# Nanobody substitutions against a phage coil containing protein

The target is a coil containing protein from an unclassified Caudoviricetes phage, possibly just one domain of it. The site spans strands and loops, mixing hydrophobic side chains with charged ones, mostly acidic. All structures here are computed, and so is every verdict on binding; nothing is measured.

Target: MKIIEGRIVKPVPLEELKGGDVFLFENDYYMKTIGFVKDVGHLGVVNLETGDRFEMLRSEQVVPVEAELHIK

Starting nanobody: QVQLQESGGGLVQPGGSLRLSCAASGRLALMQPMSWFRQAPGKEREFVATASYSGDITFYADSVQGRFTVSRDNAKNTVYLQMNSLKPEDTAVYYCAISRSIDDPEDVAYWGQGTQVTVSS

Predicted starting complex, target first:
């Protein structure tokens, strides 16, 4: 995955992203998922380094990241 | 990196109370369902209680229902277990944990270090 850096990007609420969008949160890269999350007001995410799934508040401020997946 | 640190364990008389704390390393950890487990000597680790981030969904093991209360202080990134009416059978190492789902709290993603609770006269 190629991360484009050097651009100042304002945080946005997670709910403004689409499924598959990549974002930075607490120094890790995540992807927003589409799927059921039982806790109301939460959205699914996956840590792109570990594959671990988590849930986050839909209002949580995240930094959108332009990302490319390179298949070798 | 997700880290959890329990505190507040100790020695208490039967019928007494203790409050355990679990400090989470960041907002990601805090936003997950957070659970308490315990392990008595020679026994398997067992579920005690869980709470959703909002606190609207809580679930307790039958053995602690009505005596233990889980709560959260999200401003302090901390989850609490208030333990009242303690019995010798509550003696165990207590673990804070992040669960992957509120409806399957035994599916644990991350464990804390543990804190000892001893209930003895």
């Amino acid at each position: 995955m190629k991360i484009i850096e050097g651009r100042i990007v304002k945080p946005v609420p997670l709910e403004e992203l689409k499924g598959g969008d990549v974002f930075l949160f607490e120094n890790d890269y995540y992807m927003k998922t589409i799927g059921f999350v039982k806790d109301v007001g939460h959205l699914g995410v996956v840590n792109l380094e570990t594959g671990d799934r988590f849930e986050m508040l839909r209002s949580e401020q995240v930094v959108p990241v332009e990302a490319e997946l390179h298949i070798k | 990196q997700v880290q959890l640190q329990e505190s507040g364990g100790g020695l208490v008389q039967p019928g007494g109370s203790l409050r355990l704390s679990c400090a989470a390393s960041g907002r990601l950890a805090l936003m997950q369902p957070m659970s308490w487990f315990r392990q008595a000597p020679g026994k398997e680790r067992e579920f005690v209680a869980t709470a959703s981030y909002s606190g609207d969904i809580t679930f307790y093991a039958d053995s602690v229902q009505g005596r233990f209360t889980v709560s959260r202080d999200n401003a302090k990134n901390t989850v609490y277990l208030q333990m009242n009416s303690l019995k010798p059978e509550d003696t165990a190492v207590y673990y804070c944990a992040i669960s992957r789902s509120i409806d399957d709290p035994e599916d644990v993603a991350y464990w804390g270090q543990g804190t000892q609770v001893t209930v003895s006269s």

Numbering is sequential along each chain, not an antibody scheme. Each mutant is built on and compared with the parent, meaning the best design so far.

## The hydrophobic patch and its rim

In terms of binding, L28Y + Q32L presumably makes the nanobody far inferior to the parent. In CDR1, Leu28 rests against the target's Phe25, Tyr30, Phe54 and Met56, while Gln32 hydrogen-bonds to the backbone of the target's Glu55. The mutant cannot be placed reliably. Tyrosine may be too bulky, and leucine has no side-chain hydrogen bond to offer, but the two effects can't be separated.

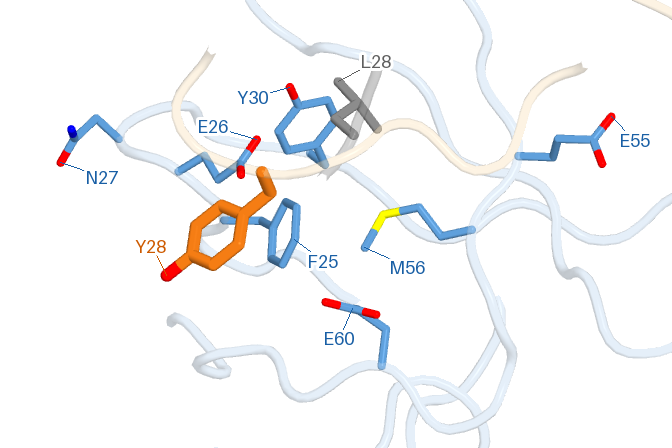
L28Y, with the mutant laid onto the earlier pose, shows the old side chain in gray, the new in orange and target residues, including Phe25, Tyr30 and Met56, in blue. Dashes in these pictures mark polar contacts in a single prediction; the text counts only contacts that most of the models share.

Here's what Y53W does: it lowers predicted affinity. Tyr53 in CDR2 lies against the target's His42 and Leu57. Tryptophan keeps these contacts and adds a hydrogen bond to the target's Asp39, and the binder's Ala109 reaches the target's Phe54. However, CDR1 loses packing with the target's Tyr30 and Glu55, suggesting that the larger ring shifts the binder.

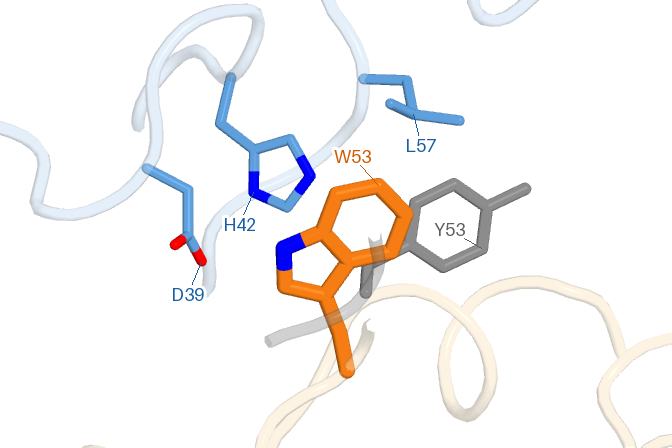
Y53W is shown with target Asp39, His42 and Leu57.

With L28I installed, the nanobody is expected to be a better binder, and this mutant becomes the parent. Isoleucine keeps the backbone hydrogen bond to the target's Glu26 and the packing with its Tyr30, Phe54 and Met56, but gives up its Phe25. The contacts alone don't explain the gain; perhaps the beta-branched shape fits better or steadies the loop.

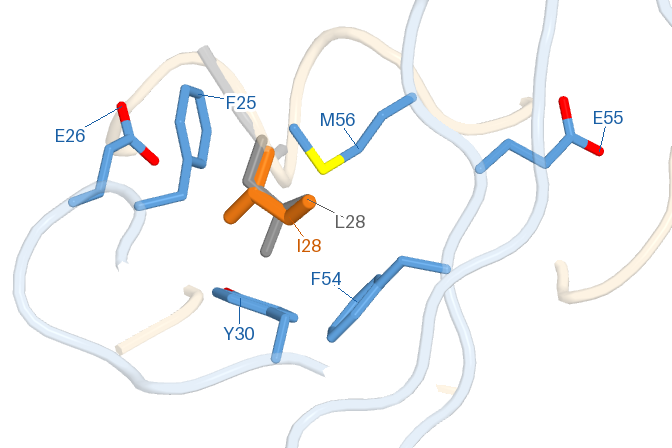
L28I sits among target Phe25, Tyr30, Phe54 and Met56.

I28L + D103Y presumably leaves binding far weaker than the parent's. Besides restoring leucine, it removes the salt bridge from Asp103 in CDR3 to the target's Lys38, and no dependable pose emerges. The starting design docks with Leu28, so the inference is that a bulky, neutral residue at 103 accounts for the lost pose.

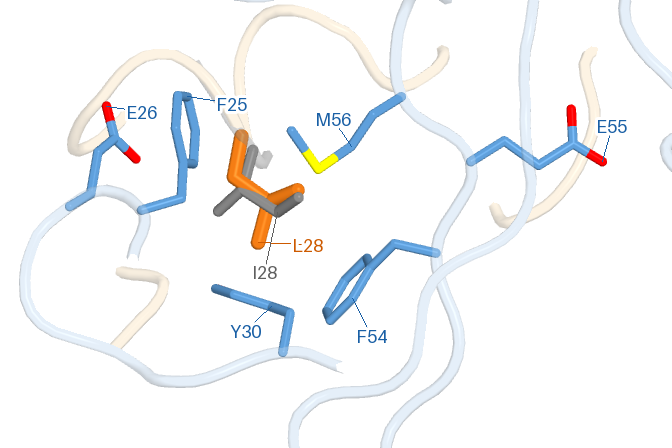
I28L is drawn with target Phe25, Tyr30, Phe54 and Met56.

## CDR3 and CDR1 around the target's Phe54

Y110I keeps predicted affinity about unchanged, and the parent stays. Tyr110 in CDR3 hydrogen-bonds to the target's Asp52 and leans on its Phe54, whereas isoleucine makes no lasting contact. The tyrosine's interactions appear dispensable.

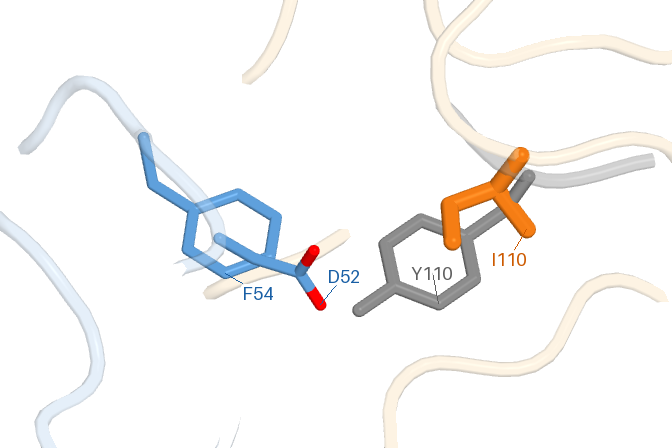
Y110I is shown beside target Asp52 and Phe54.

With I28L + R100L, expect an inferior binder. Leu28 regains the target's Phe25. Arg100 in CDR3 sits near the like-charged Arg53 of the target, which Leu100 only grazes. Elsewhere, the binder's Arg27 loses packing with target Phe25, and its Tyr110 with target Asp52. Reverting to leucine is already unfavorable, so the effect of R100L itself is unclear.

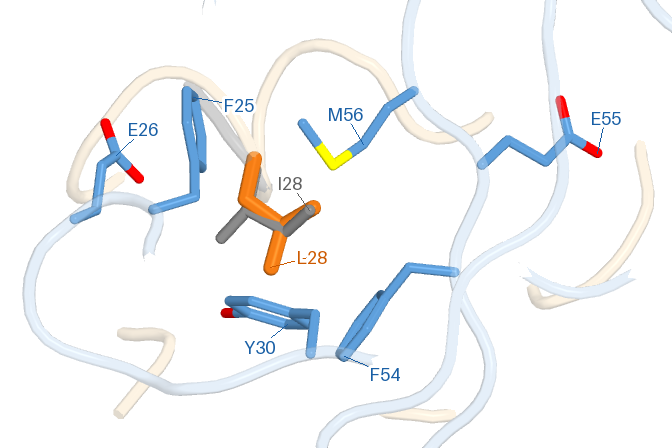
I28L appears with target Glu26, Tyr30, Phe54 and Met56.

For binding, G26S + R27G presumably falls far below the parent. In CDR1, Gly26 only brushes the target's Glu26, but Arg27 lies against the target's Phe25, forms a salt bridge with its Glu60 and makes a backbone hydrogen bond to its Glu26. The mutant has no trustworthy placement. Losing the arginine is a plausible cause, though this pair doesn't isolate it.

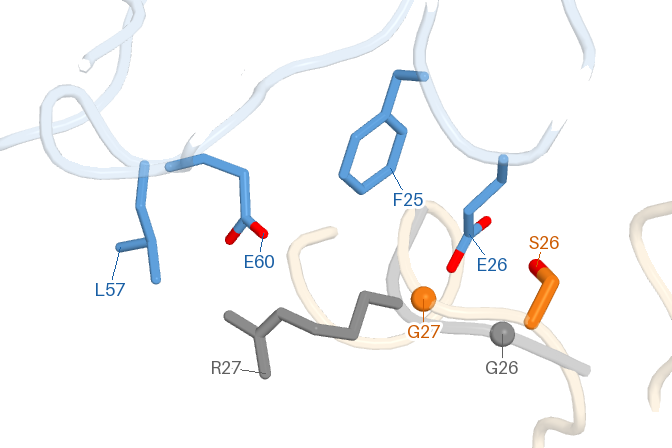
G26S + R27G is shown near target Phe25, Glu26 and Glu60.

What M31A does is lower predicted affinity sharply. Met31 in CDR1 nestles among the target's Phe25, Met56, Leu57 and Glu60, and with alanine the model finds no convincing complex. A methyl group probably cannot fill the space that the long, flexible methionine occupies.

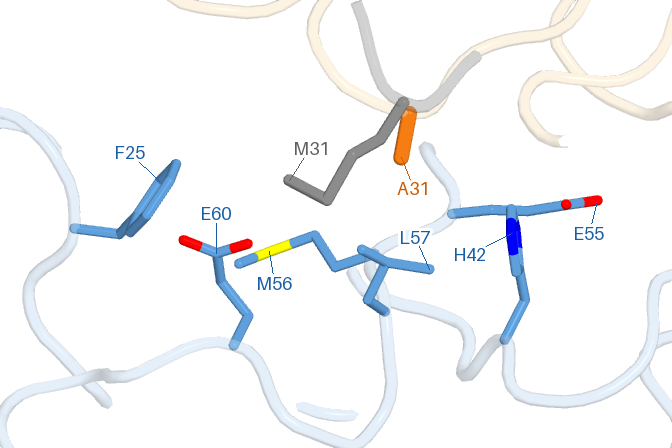
M31A is drawn with target Phe25, Met56, Leu57 and Glu60.

Carrying Y110F, the nanobody is predicted to be a poorer binder. The ring still meets the target's Phe54, but the hydrogen bond to its Asp52 goes. The binder's Arg100 now pairs with that aspartate, and its Val2 leaves the target's Phe54. Isoleucine also lacks the hydroxyl and is tolerated, so the missing bond doesn't explain this result.

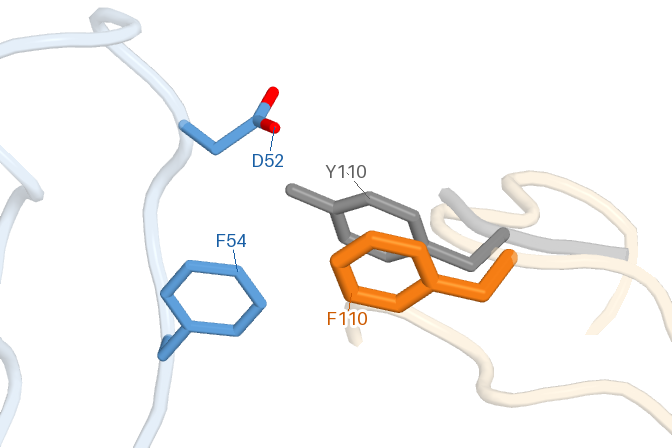
Y110F lies beside target Asp52 and Phe54.

## CDR3 and CDR2 at the edges of the site

D107Y presumably makes binding inferior to the parent's. Asp107 in CDR3 forms a salt bridge with the target's Arg53, while tyrosine finds no stable partner on the target. The likely cost is a charge pair lost with nothing in return.

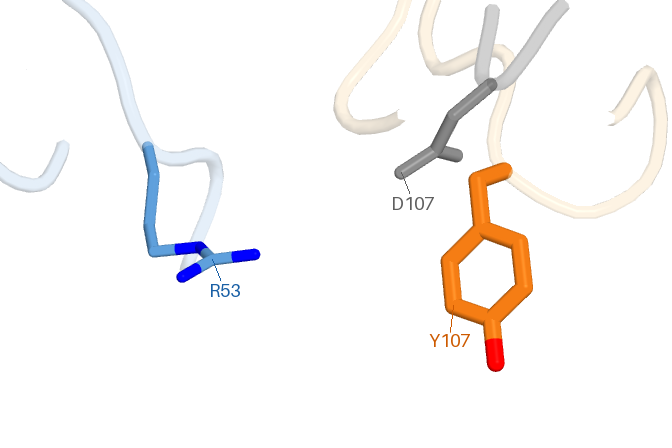
D107Y is shown with target Arg53.

Y53F leaves predicted affinity about where it is, and is not carried forward. Phenylalanine retains the contacts with the target's His42 and Leu57 and adds a backbone hydrogen bond to its Asp39, while the binder's Ile28 picks up target Phe25. Taken with the tryptophan mutant, this suggests that ring size matters here more than the hydroxyl.

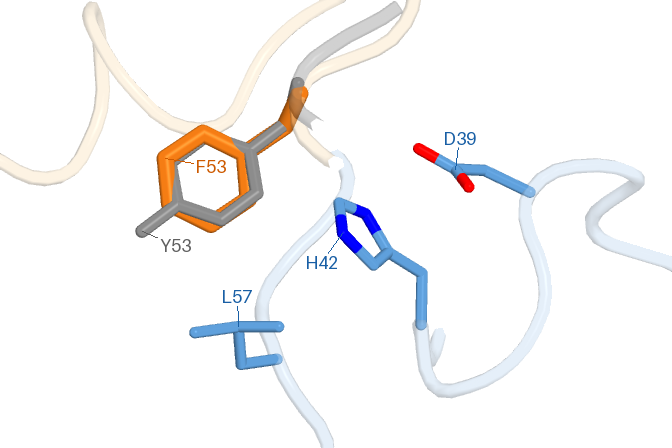
Y53F is drawn with target Asp39, His42 and Leu57.

## CDR1's polar side chains

With R27K in place, the nanobody is expected to be a far inferior binder. Lysine preserves the charge, yet the mutant yields no reliable pose. Arginine's longer reach and flat guanidinium group may be needed to engage the target's Glu60 and Phe25 together.

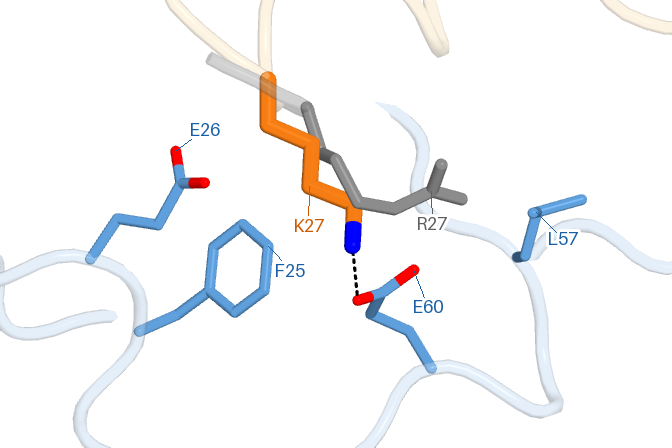
R27K appears near target Phe25, Glu26 and Glu60.

Q32N presumably puts binding far behind the parent's. Gln32 lies along the target's Phe54 and Glu55 and hydrogen-bonds to the latter's backbone; with asparagine, the binder's position becomes uncertain. The amide is the same but sits one methylene closer to the main chain, probably too short to reach.

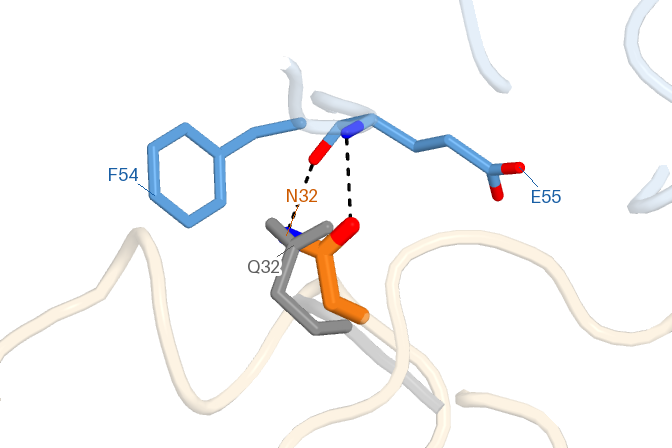
Q32N is shown with target Phe54 and Glu55.

## The charged perimeter

Here's what S52N + Y110R does: it raises predicted affinity, giving a new parent. In CDR2, Ser52 scarcely reaches the target's Asp39, whereas Asn52 hydrogen-bonds to it. Arg110 replaces tyrosine's contacts with a salt bridge to the target's Asp52. Meanwhile the binder's Arg27 loses packing with target Glu60, and its Asp103 loses the salt bridge to target Lys38. Both new side chains suit acidic partners, but neither can be credited alone.

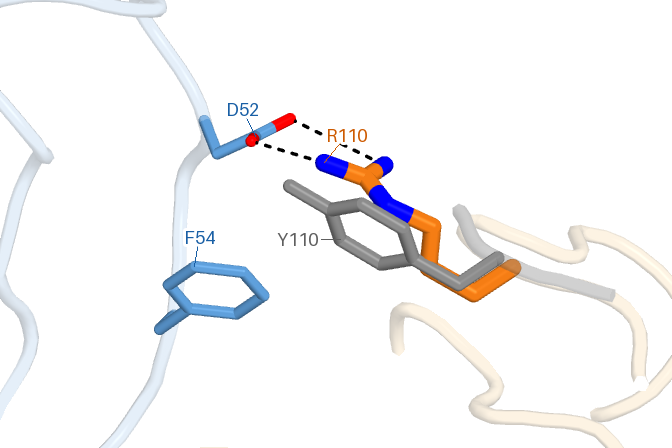
Y110R is drawn beside target Asp52 and Phe54.

With G26K added, the model predicts a superior binder, which takes over as parent. Where glycine makes only glancing contact, lysine runs along the target's Glu26, hydrogen-bonds to its backbone and forms a salt bridge with the target's Asp28. The binder's Gln1 reaches target Thr50 and the Asp103 salt bridge returns, although its Val2, Arg27 and Met31 each shed some packing. A long, positive side chain seems well matched to this acidic loop.

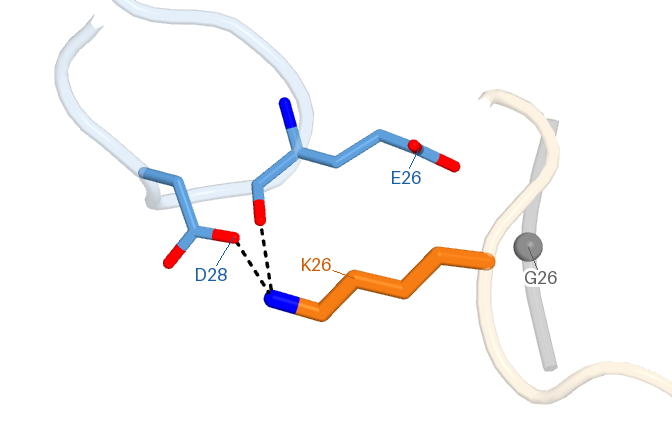
G26K is shown with target Glu26 and Asp28.

R100D presumably makes the binder far inferior to the parent. It turns the like-charge approach to the target's Arg53 into a salt bridge, while the binder's Gln32 loses packing with target Glu55. These contacts don't account for so large a drop. One guess is that Arg100 supports CDR3's shape, or that extra negative charge is unwelcome near the target's Asp52.

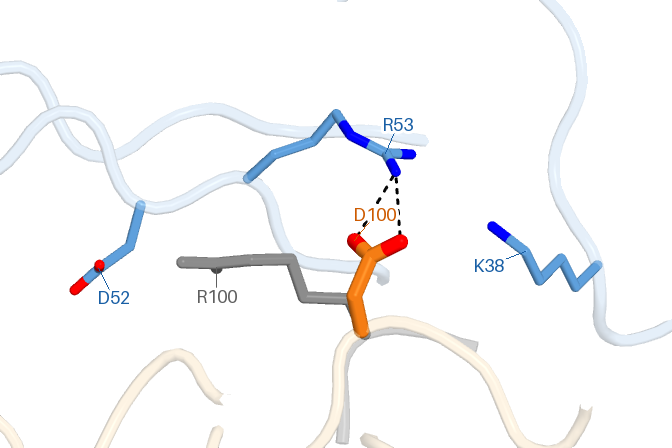
R100D appears with target Lys38, Asp52 and Arg53.

K26N greatly lowers predicted affinity. Asparagine only skims the target's Glu26, losing lysine's hydrogen bond and its salt bridge to the target's Asp28. The binder's Arg27 now pairs with target Glu26, and its Ile28 loses the backbone hydrogen bond there. A short, neutral side chain seems to let this part of CDR1 rearrange.

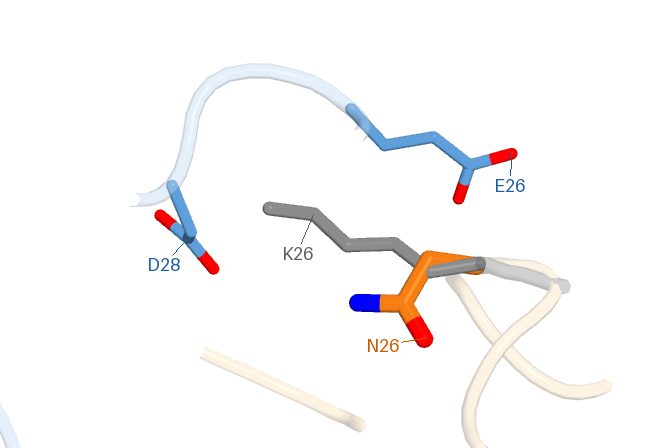
K26N is drawn with target Glu26 and Asp28.

## What this target wants

The best design carries G26K + L28I + S52N + Y110R. It is predicted to bind far better than the start, with a confidently modelled interface.

Final nanobody: QVQLQESGGGLVQPGGSLRLSCAASKRIALMQPMSWFRQAPGKEREFVATANYSGDITFYADSVQGRFTVSRDNAKNTVYLQMNSLKPEDTAVYYCAISRSIDDPEDVARWGQGTQVTVSS

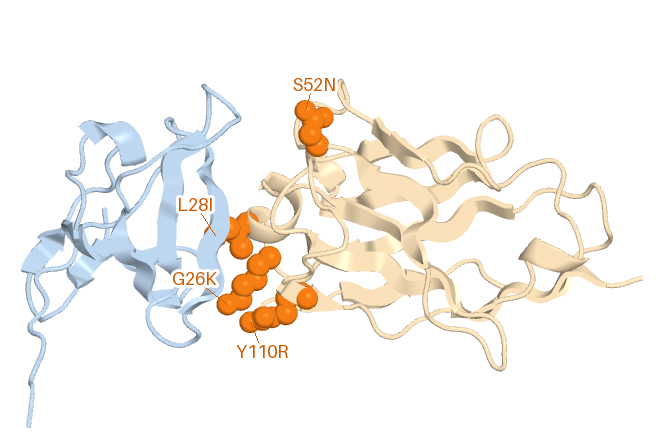
The final complex shows the target in pale blue, the binder in pale orange and the side chains that differ from the start as orange spheres.

The predictions favor an interface carried by CDR1. They prefer isoleucine at 28 and methionine at 31 on the target's hydrophobic patch, and glutamine at 32 to reach the backbone of the target's Glu55. Lysine at 26 and arginine at 27 complement the target's Asp28 and Glu60.

Around that core, they favor tyrosine or phenylalanine at binder position 53, aspartates at 103 and 107 facing the target's basic residues, and keeping Arg100. The binder's Asn52 and Arg110 are supported only as a pair.

The changes they disfavor are shortening the binder's side chains at 26, 27, 31 or 32, putting tryptophan at 53 or phenylalanine at 110, and trading the CDR3 aspartates for tyrosine. Aspartate at 100 is also one to avoid, since even with its new salt bridge the predicted binding is much weaker.